# Designing a minibinder against a halobacterial ArsR regulator

A phenylalanine set among glutamates on one helix marks this site on an ArsR family transcriptional regulator from Halobacteria. Nearby lie a tyrosine and acidic loops. The structures and binding outcomes here are all computational predictions, and none comes from an assay.

Target: MPTEIKRDGPENDDAYSDDAPLTHVFGESGKVKILSALLSERDHDLTISDIHKISGVARSTVYENIGELQEMGLVVKTRERGGSQMYQINTDNEIVDHISKVEELAFERLLELER

Starting binder: SEERLRRARELKAEAAEIYREARNGKPAYDPEVVDRIIERAKELRAESPELKDALDNLIEDLEKAKAGKIVLSAGEAHRPIFYLKQVIRKLEAQ

This is the structural model for those sequences.
């Protein structure tokens, strides 16, 4: 069975982060989309490939941005699996708490607008 | 069909209601409610091969939520709604 990550479908549908609440607030920057992907799977660590698929951000751009997100303490390295480094949103960081609140409020507004 | 579209819209409304209930201090997911949504999603999937990818993703997310007994964050709650929006969009195009 497919696990937790959507594979490209026959119609090449939009990626989750293209419609994520933070994207609606801040626009489609790579960092916003990467954070949105990790927040949607906050209890799990993800590979670069997983982040690429959920965020819709090219793998090279994920590599370029993930280091900066780590420097800000928003993302942590967790483990390696099969030679792939895994990453997860850092729920111990107060900045992440506030980003999550923005995400919550934005999501609620989108529900009110039926978007 | 119109009937399948109605069912998809009902599922989306129910998923949004689960989030609102969790926000109001209730448990994140009532397992019986989640099981009902999963069952109806599986029925829709069986009827609609063109919706398989989105419905597989929805069902996977709901199964994980049920197994974890988690309090859902907005990001986690938005994913089922995102997949149901994709389902609705595909049905509207028919």
């Amino acid at each position: 069975m497919p696990t937790e990550i959507k594979r490209d479908g026959p119609e090449n549908d939009d990626a989750y982060s293209d419609d994520a609440p933070l994207t609606h607030v801040f626009g489609e920057s790579g960092k916003v989309k990467i954070l949105s992907a990790l927040l949607s799977e906050r209890d799990h660590d993800l590979t670069i490939s997983d982040i690429h698929k959920i965020s819709g951000v090219a793998r090279s751009t994920v590599y370029e941005n993930i280091g900066e997100l780590q420097e800000m303490g928003l993302v942590v390295k967790t483990r390696e699996r099969g030679g792939s480094q895994m990453y997860q949103i850092n729920t111990d960081n107060e900045i992440v708490d506030h980003i999550s609140k923005v995400e919550e409020l934005a999501f609620e507004r989108l529900l009110e607008l039926e978007r | 069909s119109e009937e399948r579209l109605r069912r998809a819209r009902e599922l989306k409304a129910e998923a949004a209601e689960i989030y609102r209930e969790a926000r109001n201090g209730k448990p994140a997911y009532d397992p019986e409610v989640v099981d009902r949504i999963i069952e109806r999603a599986k029925e829709l999937r069986a009827e609609s091969p063109e919706l398989k990818d989105a419905l597989d993703n929805l069902i996977e997310d709901l199964e994980k939520a049920k197994a974890g007994k988690i309090v859902l964050s907005a990001g986690e709650a938005h994913r089922p709604i995102f997949y149901l929006k994709q389902v609705i969009r595909k049905l509207e195009a028919q």

Each design is compared with the parent sequence, the best so far, which stays in place unless beaten. Changes always refer to the binder, and the residues they contact belong to the target.

## Helices 1, 3 and 4 of the binder

True or false: E60W/K64E/F82Y would outperform the parent sequence. E60 has no steady partner, K64 forms a salt bridge with target E41, and F82 rests against target Y16 and D19.

Prediction: False, it would underperform. No reliable pose emerges, so contacts cannot explain why.

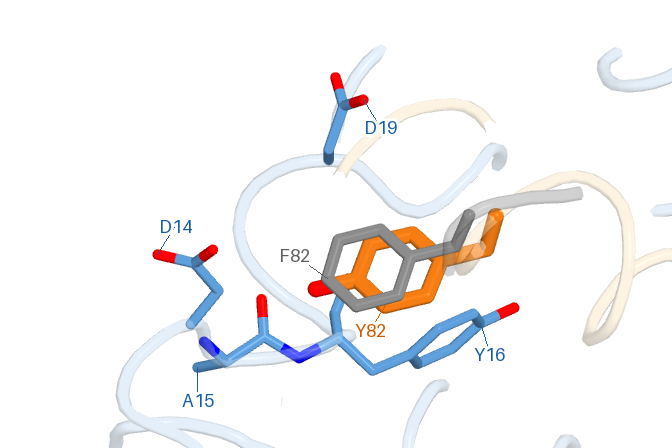
F82Y beside target Y16 and D19, with the old side chain gray, the new one orange and target residues blue. Only one of the repeated predictions is pictured each time, with dashes for its possible hydrogen bonds; the discussion ignores those that don't recur across predictions.

Verdict on R23L/D53N/E60Q/K64H? R23, on helix 1, pairs with target E104 and E108, and K64 with E41; D53 and E60 are free.

Prediction: Neutral. L23 lies against the same glutamates, while N53, Q60 and H64 find no partner. The lost salt bridges seem dispensable, perhaps because water competes for exposed charges.

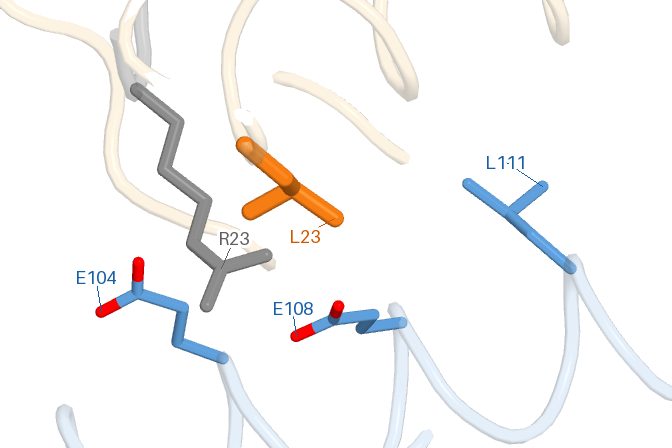
R23L near target E104, E108 and L111.

True or false: with A77Y/H78M/K85W, the binder no longer binds as well. On helix 4, A77 touches target F107, H78 touches Y16, P21 and F107, and K85 pairs with D19.

Prediction: False; it binds about as well. The binder shifts, Y77 loses contact, M78 meets target E103 and F107, and W85 reaches L110 and L111. New hydrophobic packing may offset the losses.

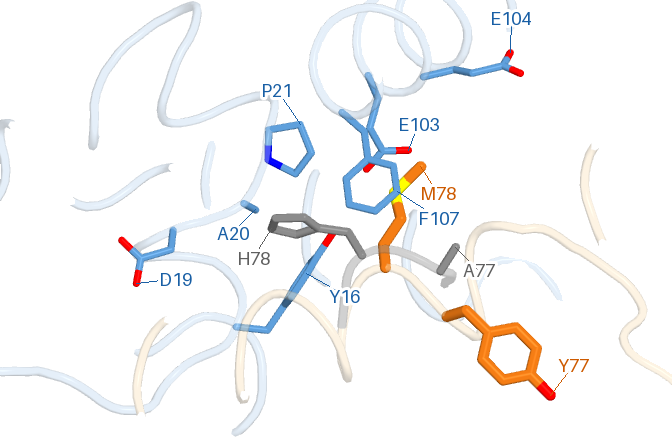
H78M/A77Y near target Y16, P21, E103 and F107.

## Around the target's F107 helix

What is the expected affinity change for R23V/A74M/K85H? R23 and K85 make the salt bridges described above, and A74 nestles against target E103, E104 and F107.

Prediction: A decrease, with no dependable pose. Methionine may crowd alanine's space.

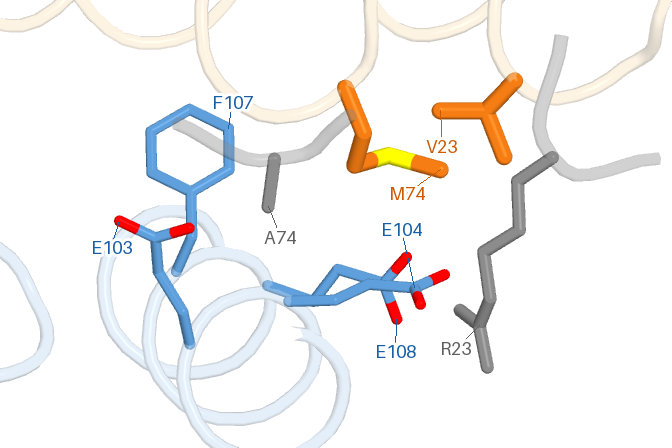
A74M/R23V near target E103, E104, F107 and E108.

Judge N57A/A74I/K85M: does binding drop? N57 has no steady partner, A74 sits against the F107 helix, and K85 pairs with target D19.

Prediction: Yes, it drops, and the placement is uncertain. Extra bulk at 74 is again a suspect, though position 85 also changes.

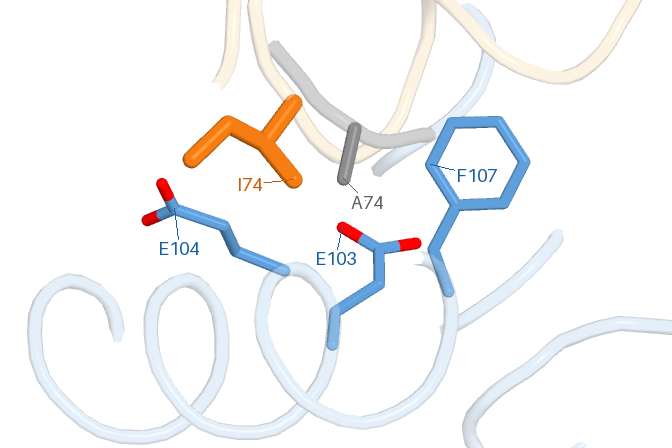
A74I laid onto the earlier design's pose, beside target E103, E104 and F107.

True or false: R20I/A74P/I81L/K85P would outperform the parent sequence. R20 grazes target L111, A74 and I81 touch F107, and K85 pairs with D19.

Prediction: False, it would badly underperform, with no trustworthy pose. Proline lacks a backbone NH and may disrupt helix 4, especially at 85.

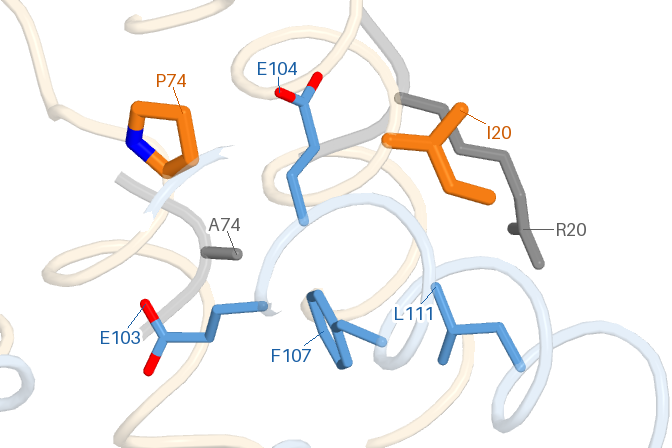
A74P/R20I laid onto the earlier design's pose, near target F107 and L111.

Verdict on Y19W/E60W/K64E? Y19 lies against target F107 and E108, E60 is free, and K64 pairs with E41.

Prediction: Beneficial, and this becomes the parent sequence. W19 covers target E104, F107 and L111, W60 reaches M1, I5 and R7, and E64 hydrogen-bonds to H44. The binder's I70 and V71 also engage target D43. The large rings plausibly bury more surface, but no single change earns the credit: E60W/K64E also appears in the first design.

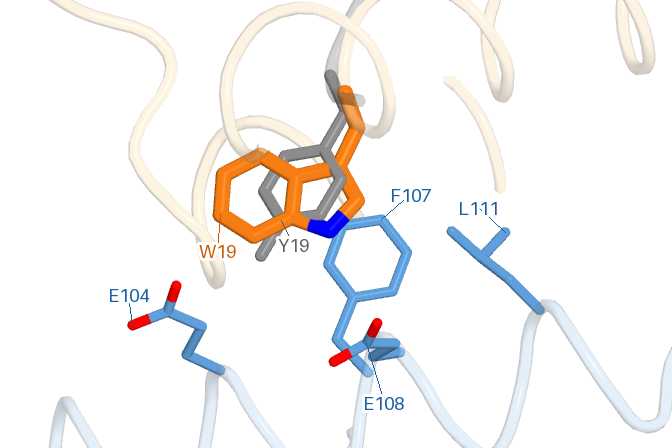
Y19W among target E104, F107, E108 and L111.

## The target's acidic loops and Y16

True or false: with K69E/Y83F/R89K/K90Y, the binder no longer binds as well. K69 brushes target D43 and Y83 brushes R7, while R89 and K90 pair with D13.

Prediction: True, it binds less well. F83 meets target I5, K89 only skims D14, and E69 and Y90 lack partners. Losing the salt bridges to D13 may matter, as may the broken contacts with D43.

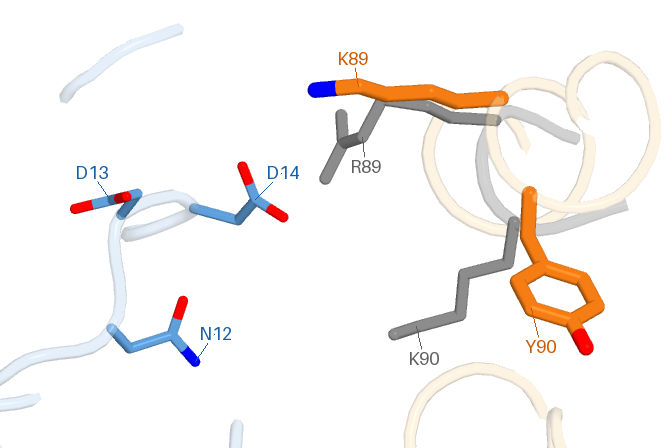
R89K/K90Y near target N12, D13 and D14.

What is the expected affinity change for E63N/I70S/E76P/K90E? E63 is free, the loop residue I70 touches target D43 and H44, E76 touches S40 and R42, and K90 pairs with D13.

Prediction: A decrease. None of the new residues holds a contact. Serine and proline probably reach too little of the target's loop, and glutamate suits its D13 poorly.

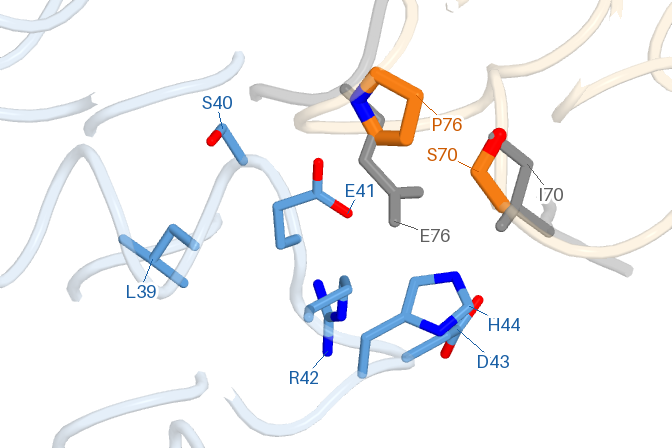
E76P/I70S beside the target's L39 to H44 stretch.

Judge D56E/E64Y/F82H: does binding drop? D56 grazes target K6, E64 hydrogen-bonds to H44, and F82 rests on A15, Y16 and D19.

Prediction: Yes, it drops. E56 is unpaired, Y64 keeps the bond to target H44, and H82 stays on Y16 and D19, adding a bond to the D14 backbone. Contacts lost elsewhere, at D43 and D13, may outweigh this.

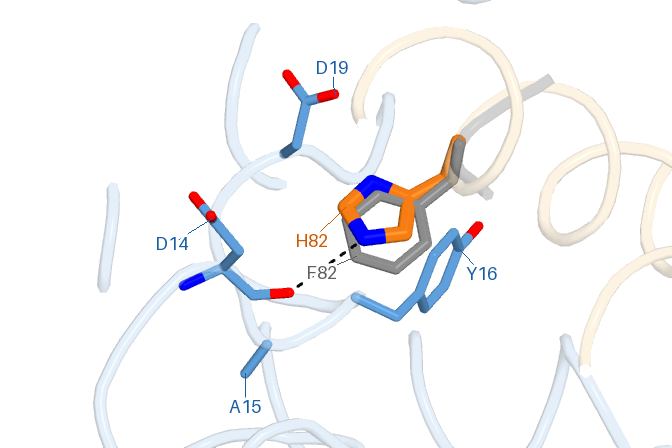
F82H near target D14, Y16 and D19.

True or false: E64A/E76Y/H78E would outperform the parent sequence. E64 bonds to target H44, E76 touches S40 and R42, and H78 bonds to Y16 while touching P21 and F107.

Prediction: False, the two would roughly tie. In a shifted pose, A64 loses contact, but Y76 bonds to target E41 and H44, possibly compensating. E78 keeps Y16 and F107 despite sitting near the like-charged E103.

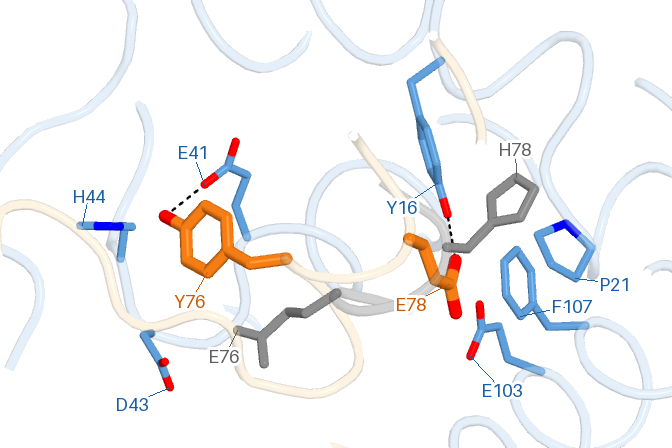
E76Y/H78E near target Y16, E41, H44 and F107.

Verdict on W19Y/R20V/W60Y/Y83Q? W19 covers target E104, F107 and L111, and W60 covers M1, I5 and R7; R20 and Y83 make only glancing contacts.

Prediction: Strongly detrimental. The binder moves, V20 hardly reaches the target, and Y19, Y60 and Q83 have no lasting contact. The smaller rings may cover too little surface.

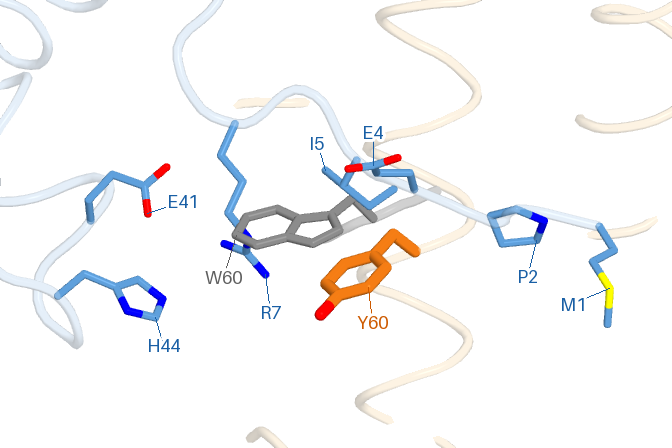
W60Y near target M1, I5 and R7.

True or false: with I70T/F82W/Q86D, the binder no longer binds as well. I70 touches target D43 and H44, F82 touches A15, Y16 and D19, and Q86 bonds to the D14 backbone.

Prediction: True, it binds less well, in an altered pose. T70 disengages, W82 leaves target Y16 for N12 while bonding to D19, and D86 approaches E11. Lost packing and charge repulsion may both contribute.

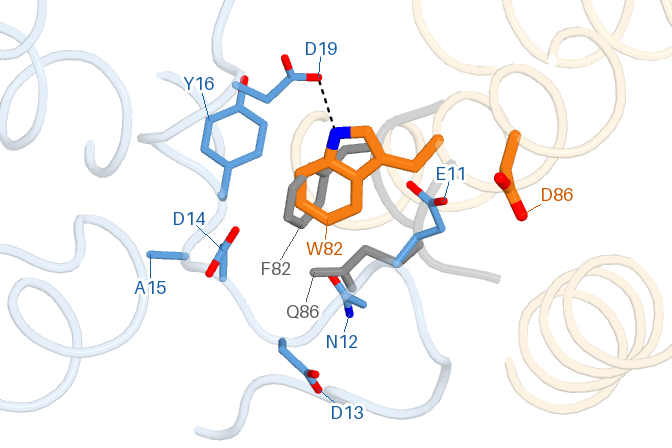
F82W/Q86D near target E11, N12, Y16 and D19.

## Helix 4 and its neighbors

What is the expected affinity change for A77F/R79N/F82V? A77 touches target F107, R79 pairs with E41 and lies against Y16 and S40, and F82 also rests on Y16.

Prediction: A large decrease, with no credible pose. Shortening both 79 and 82 may leave target Y16 uncovered.

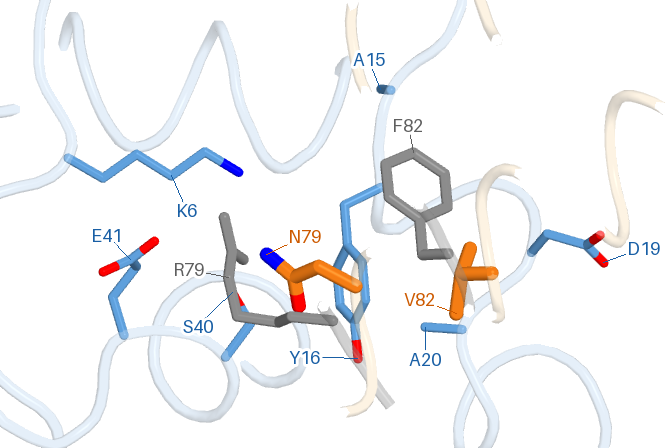
R79N/F82V near target Y16, D19, S40 and E41.

Judge A22I/S73G/A77V/F82Y: does binding drop? A22 has no steady partner, S73 brushes target R42, A77 touches F107, and F82 touches A15, Y16 and D19.

Prediction: No, it climbs sharply, making this the parent sequence. V77 stays on target F107 and Y82 on Y16 and D19, while I22 and G73 add no contacts. Elsewhere, the binder's D53 and N57 engage target K6, and like-charge encounters with E41 and D43 disappear. Better overall seating may explain the gain; F82Y's earlier showing suggests that context matters.

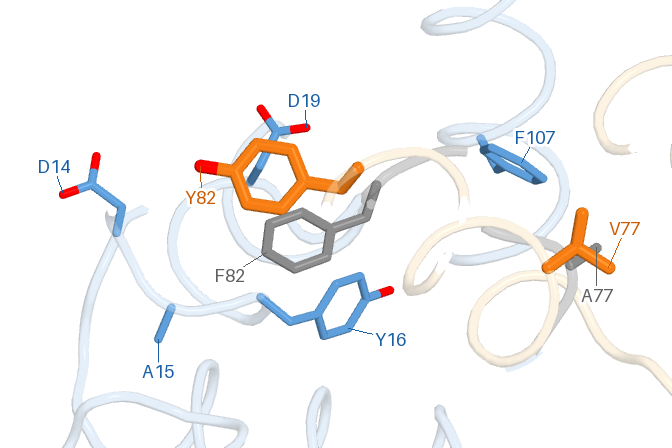
F82Y/A77V near target Y16, D19 and F107.

True or false: V71M/A74F/E76T/Y82L would outperform the parent sequence. V71's backbone bonds to target D43, A74 touches E103, E104 and F107, E76 now pairs with R42, and Y82 rests on Y16 and D19.

Prediction: False, it would fall far short. M71 only skims target D43, F74 keeps just E104, T76 loses contact, and L82 meets Y16 and F107. Bulk at 74 and a weaker hold on the R42 loop are plausible causes.

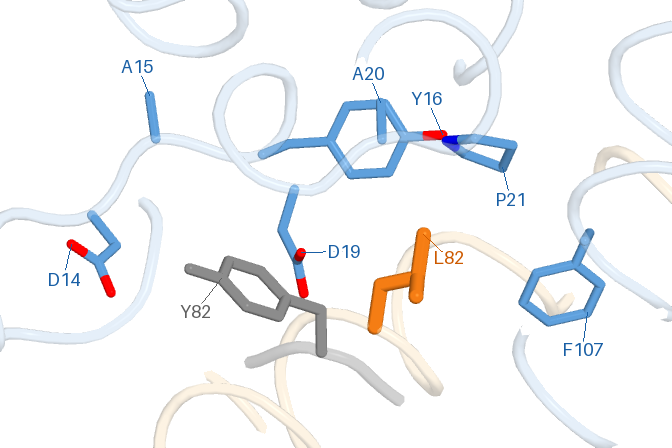
Y82L near target Y16, D19 and F107.

Verdict on W19Y/W60E/E76A/H78R? W19 now covers target E104, F107 and E108, and W60 covers I5, E41 and H44. E76 pairs with R42, and H78 bonds to D19 while touching Y16, P21 and F107.

Prediction: Strongly detrimental. The pose changes, with Y19 bonding to target E108 and R78 pairing with E103. These gains apparently cannot make up for E60 and A76 losing contact.

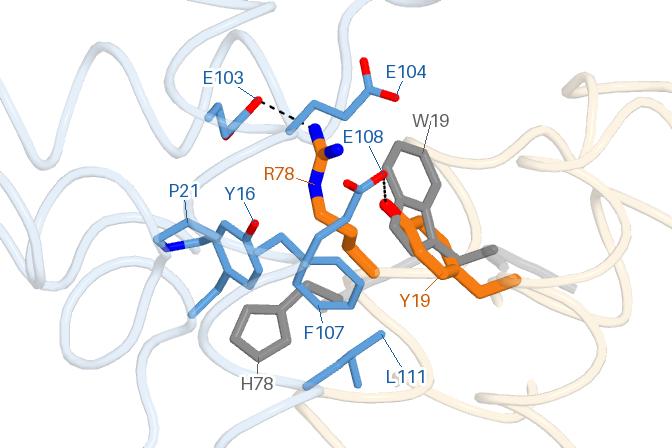
H78R/W19Y near target E103, F107 and E108.

True or false: with I70Y/A74H/H78F, the binder no longer binds as well. I70 touches target D43, A74 sits against the F107 helix, and H78 lies among Y16, D19, P21 and F107.

Prediction: True, it binds far less well. Y70 and H74 lose contact, and F78 retains only target F107. The larger side chains may push the binder into its shifted position.

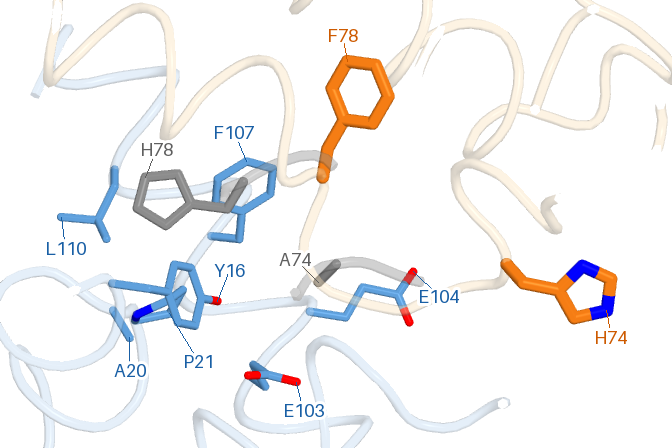
H78F/A74H near target Y16, P21, E103 and F107.

## What this target wants

The best design carries Y19W/E60W/K64E and A22I/S73G/A77V/F82Y. It has a confidently modelled interface and is predicted to bind far better than the start.

Final binder: SEERLRRARELKAEAAEIWREIRNGKPAYDPEVVDRIIERAKELRAESPELKDALDNLIWDLEEAKAGKIVLGAGEVHRPIYYLKQVIRKLEAQ

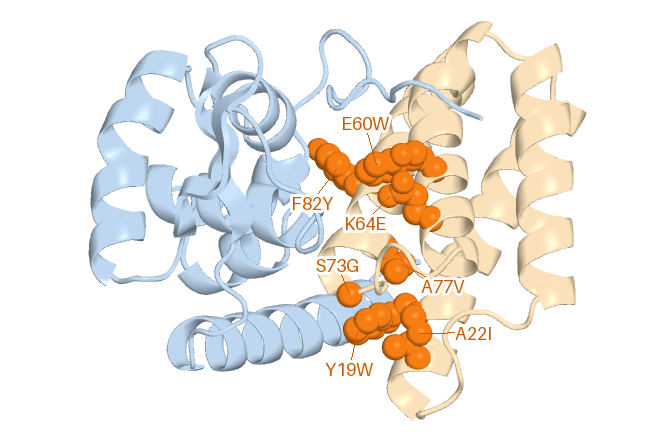
The final complex, with the target pale blue, the binder pale orange and side chains that differ from the start as orange spheres.

Because changes come in groups, these preferences are inferences. Around target F107, the predictions favor tryptophan at binder position 19, alanine at 74 and a compact valine or alanine at 77. Around target Y16, they favor arginine at 79 and tyrosine or phenylalanine at 82. Histidine fits at 78, though designs with methionine or glutamate there tie.

Along the target's E41 to H44 loop, the predictions favor tryptophan at 60, which also reaches I5, isoleucine at 70, and a long hydrogen-bonding side chain at 76, such as glutamate. Complementary charges complete the modelled interface: binder D53 with target K6, K90 with D13, and K12 with E114.

The predictions disfavor enlarging position 74, shrinking the tryptophans, placing proline in helix 4, and adding acidic side chains beside the target's E11 to D14 loop.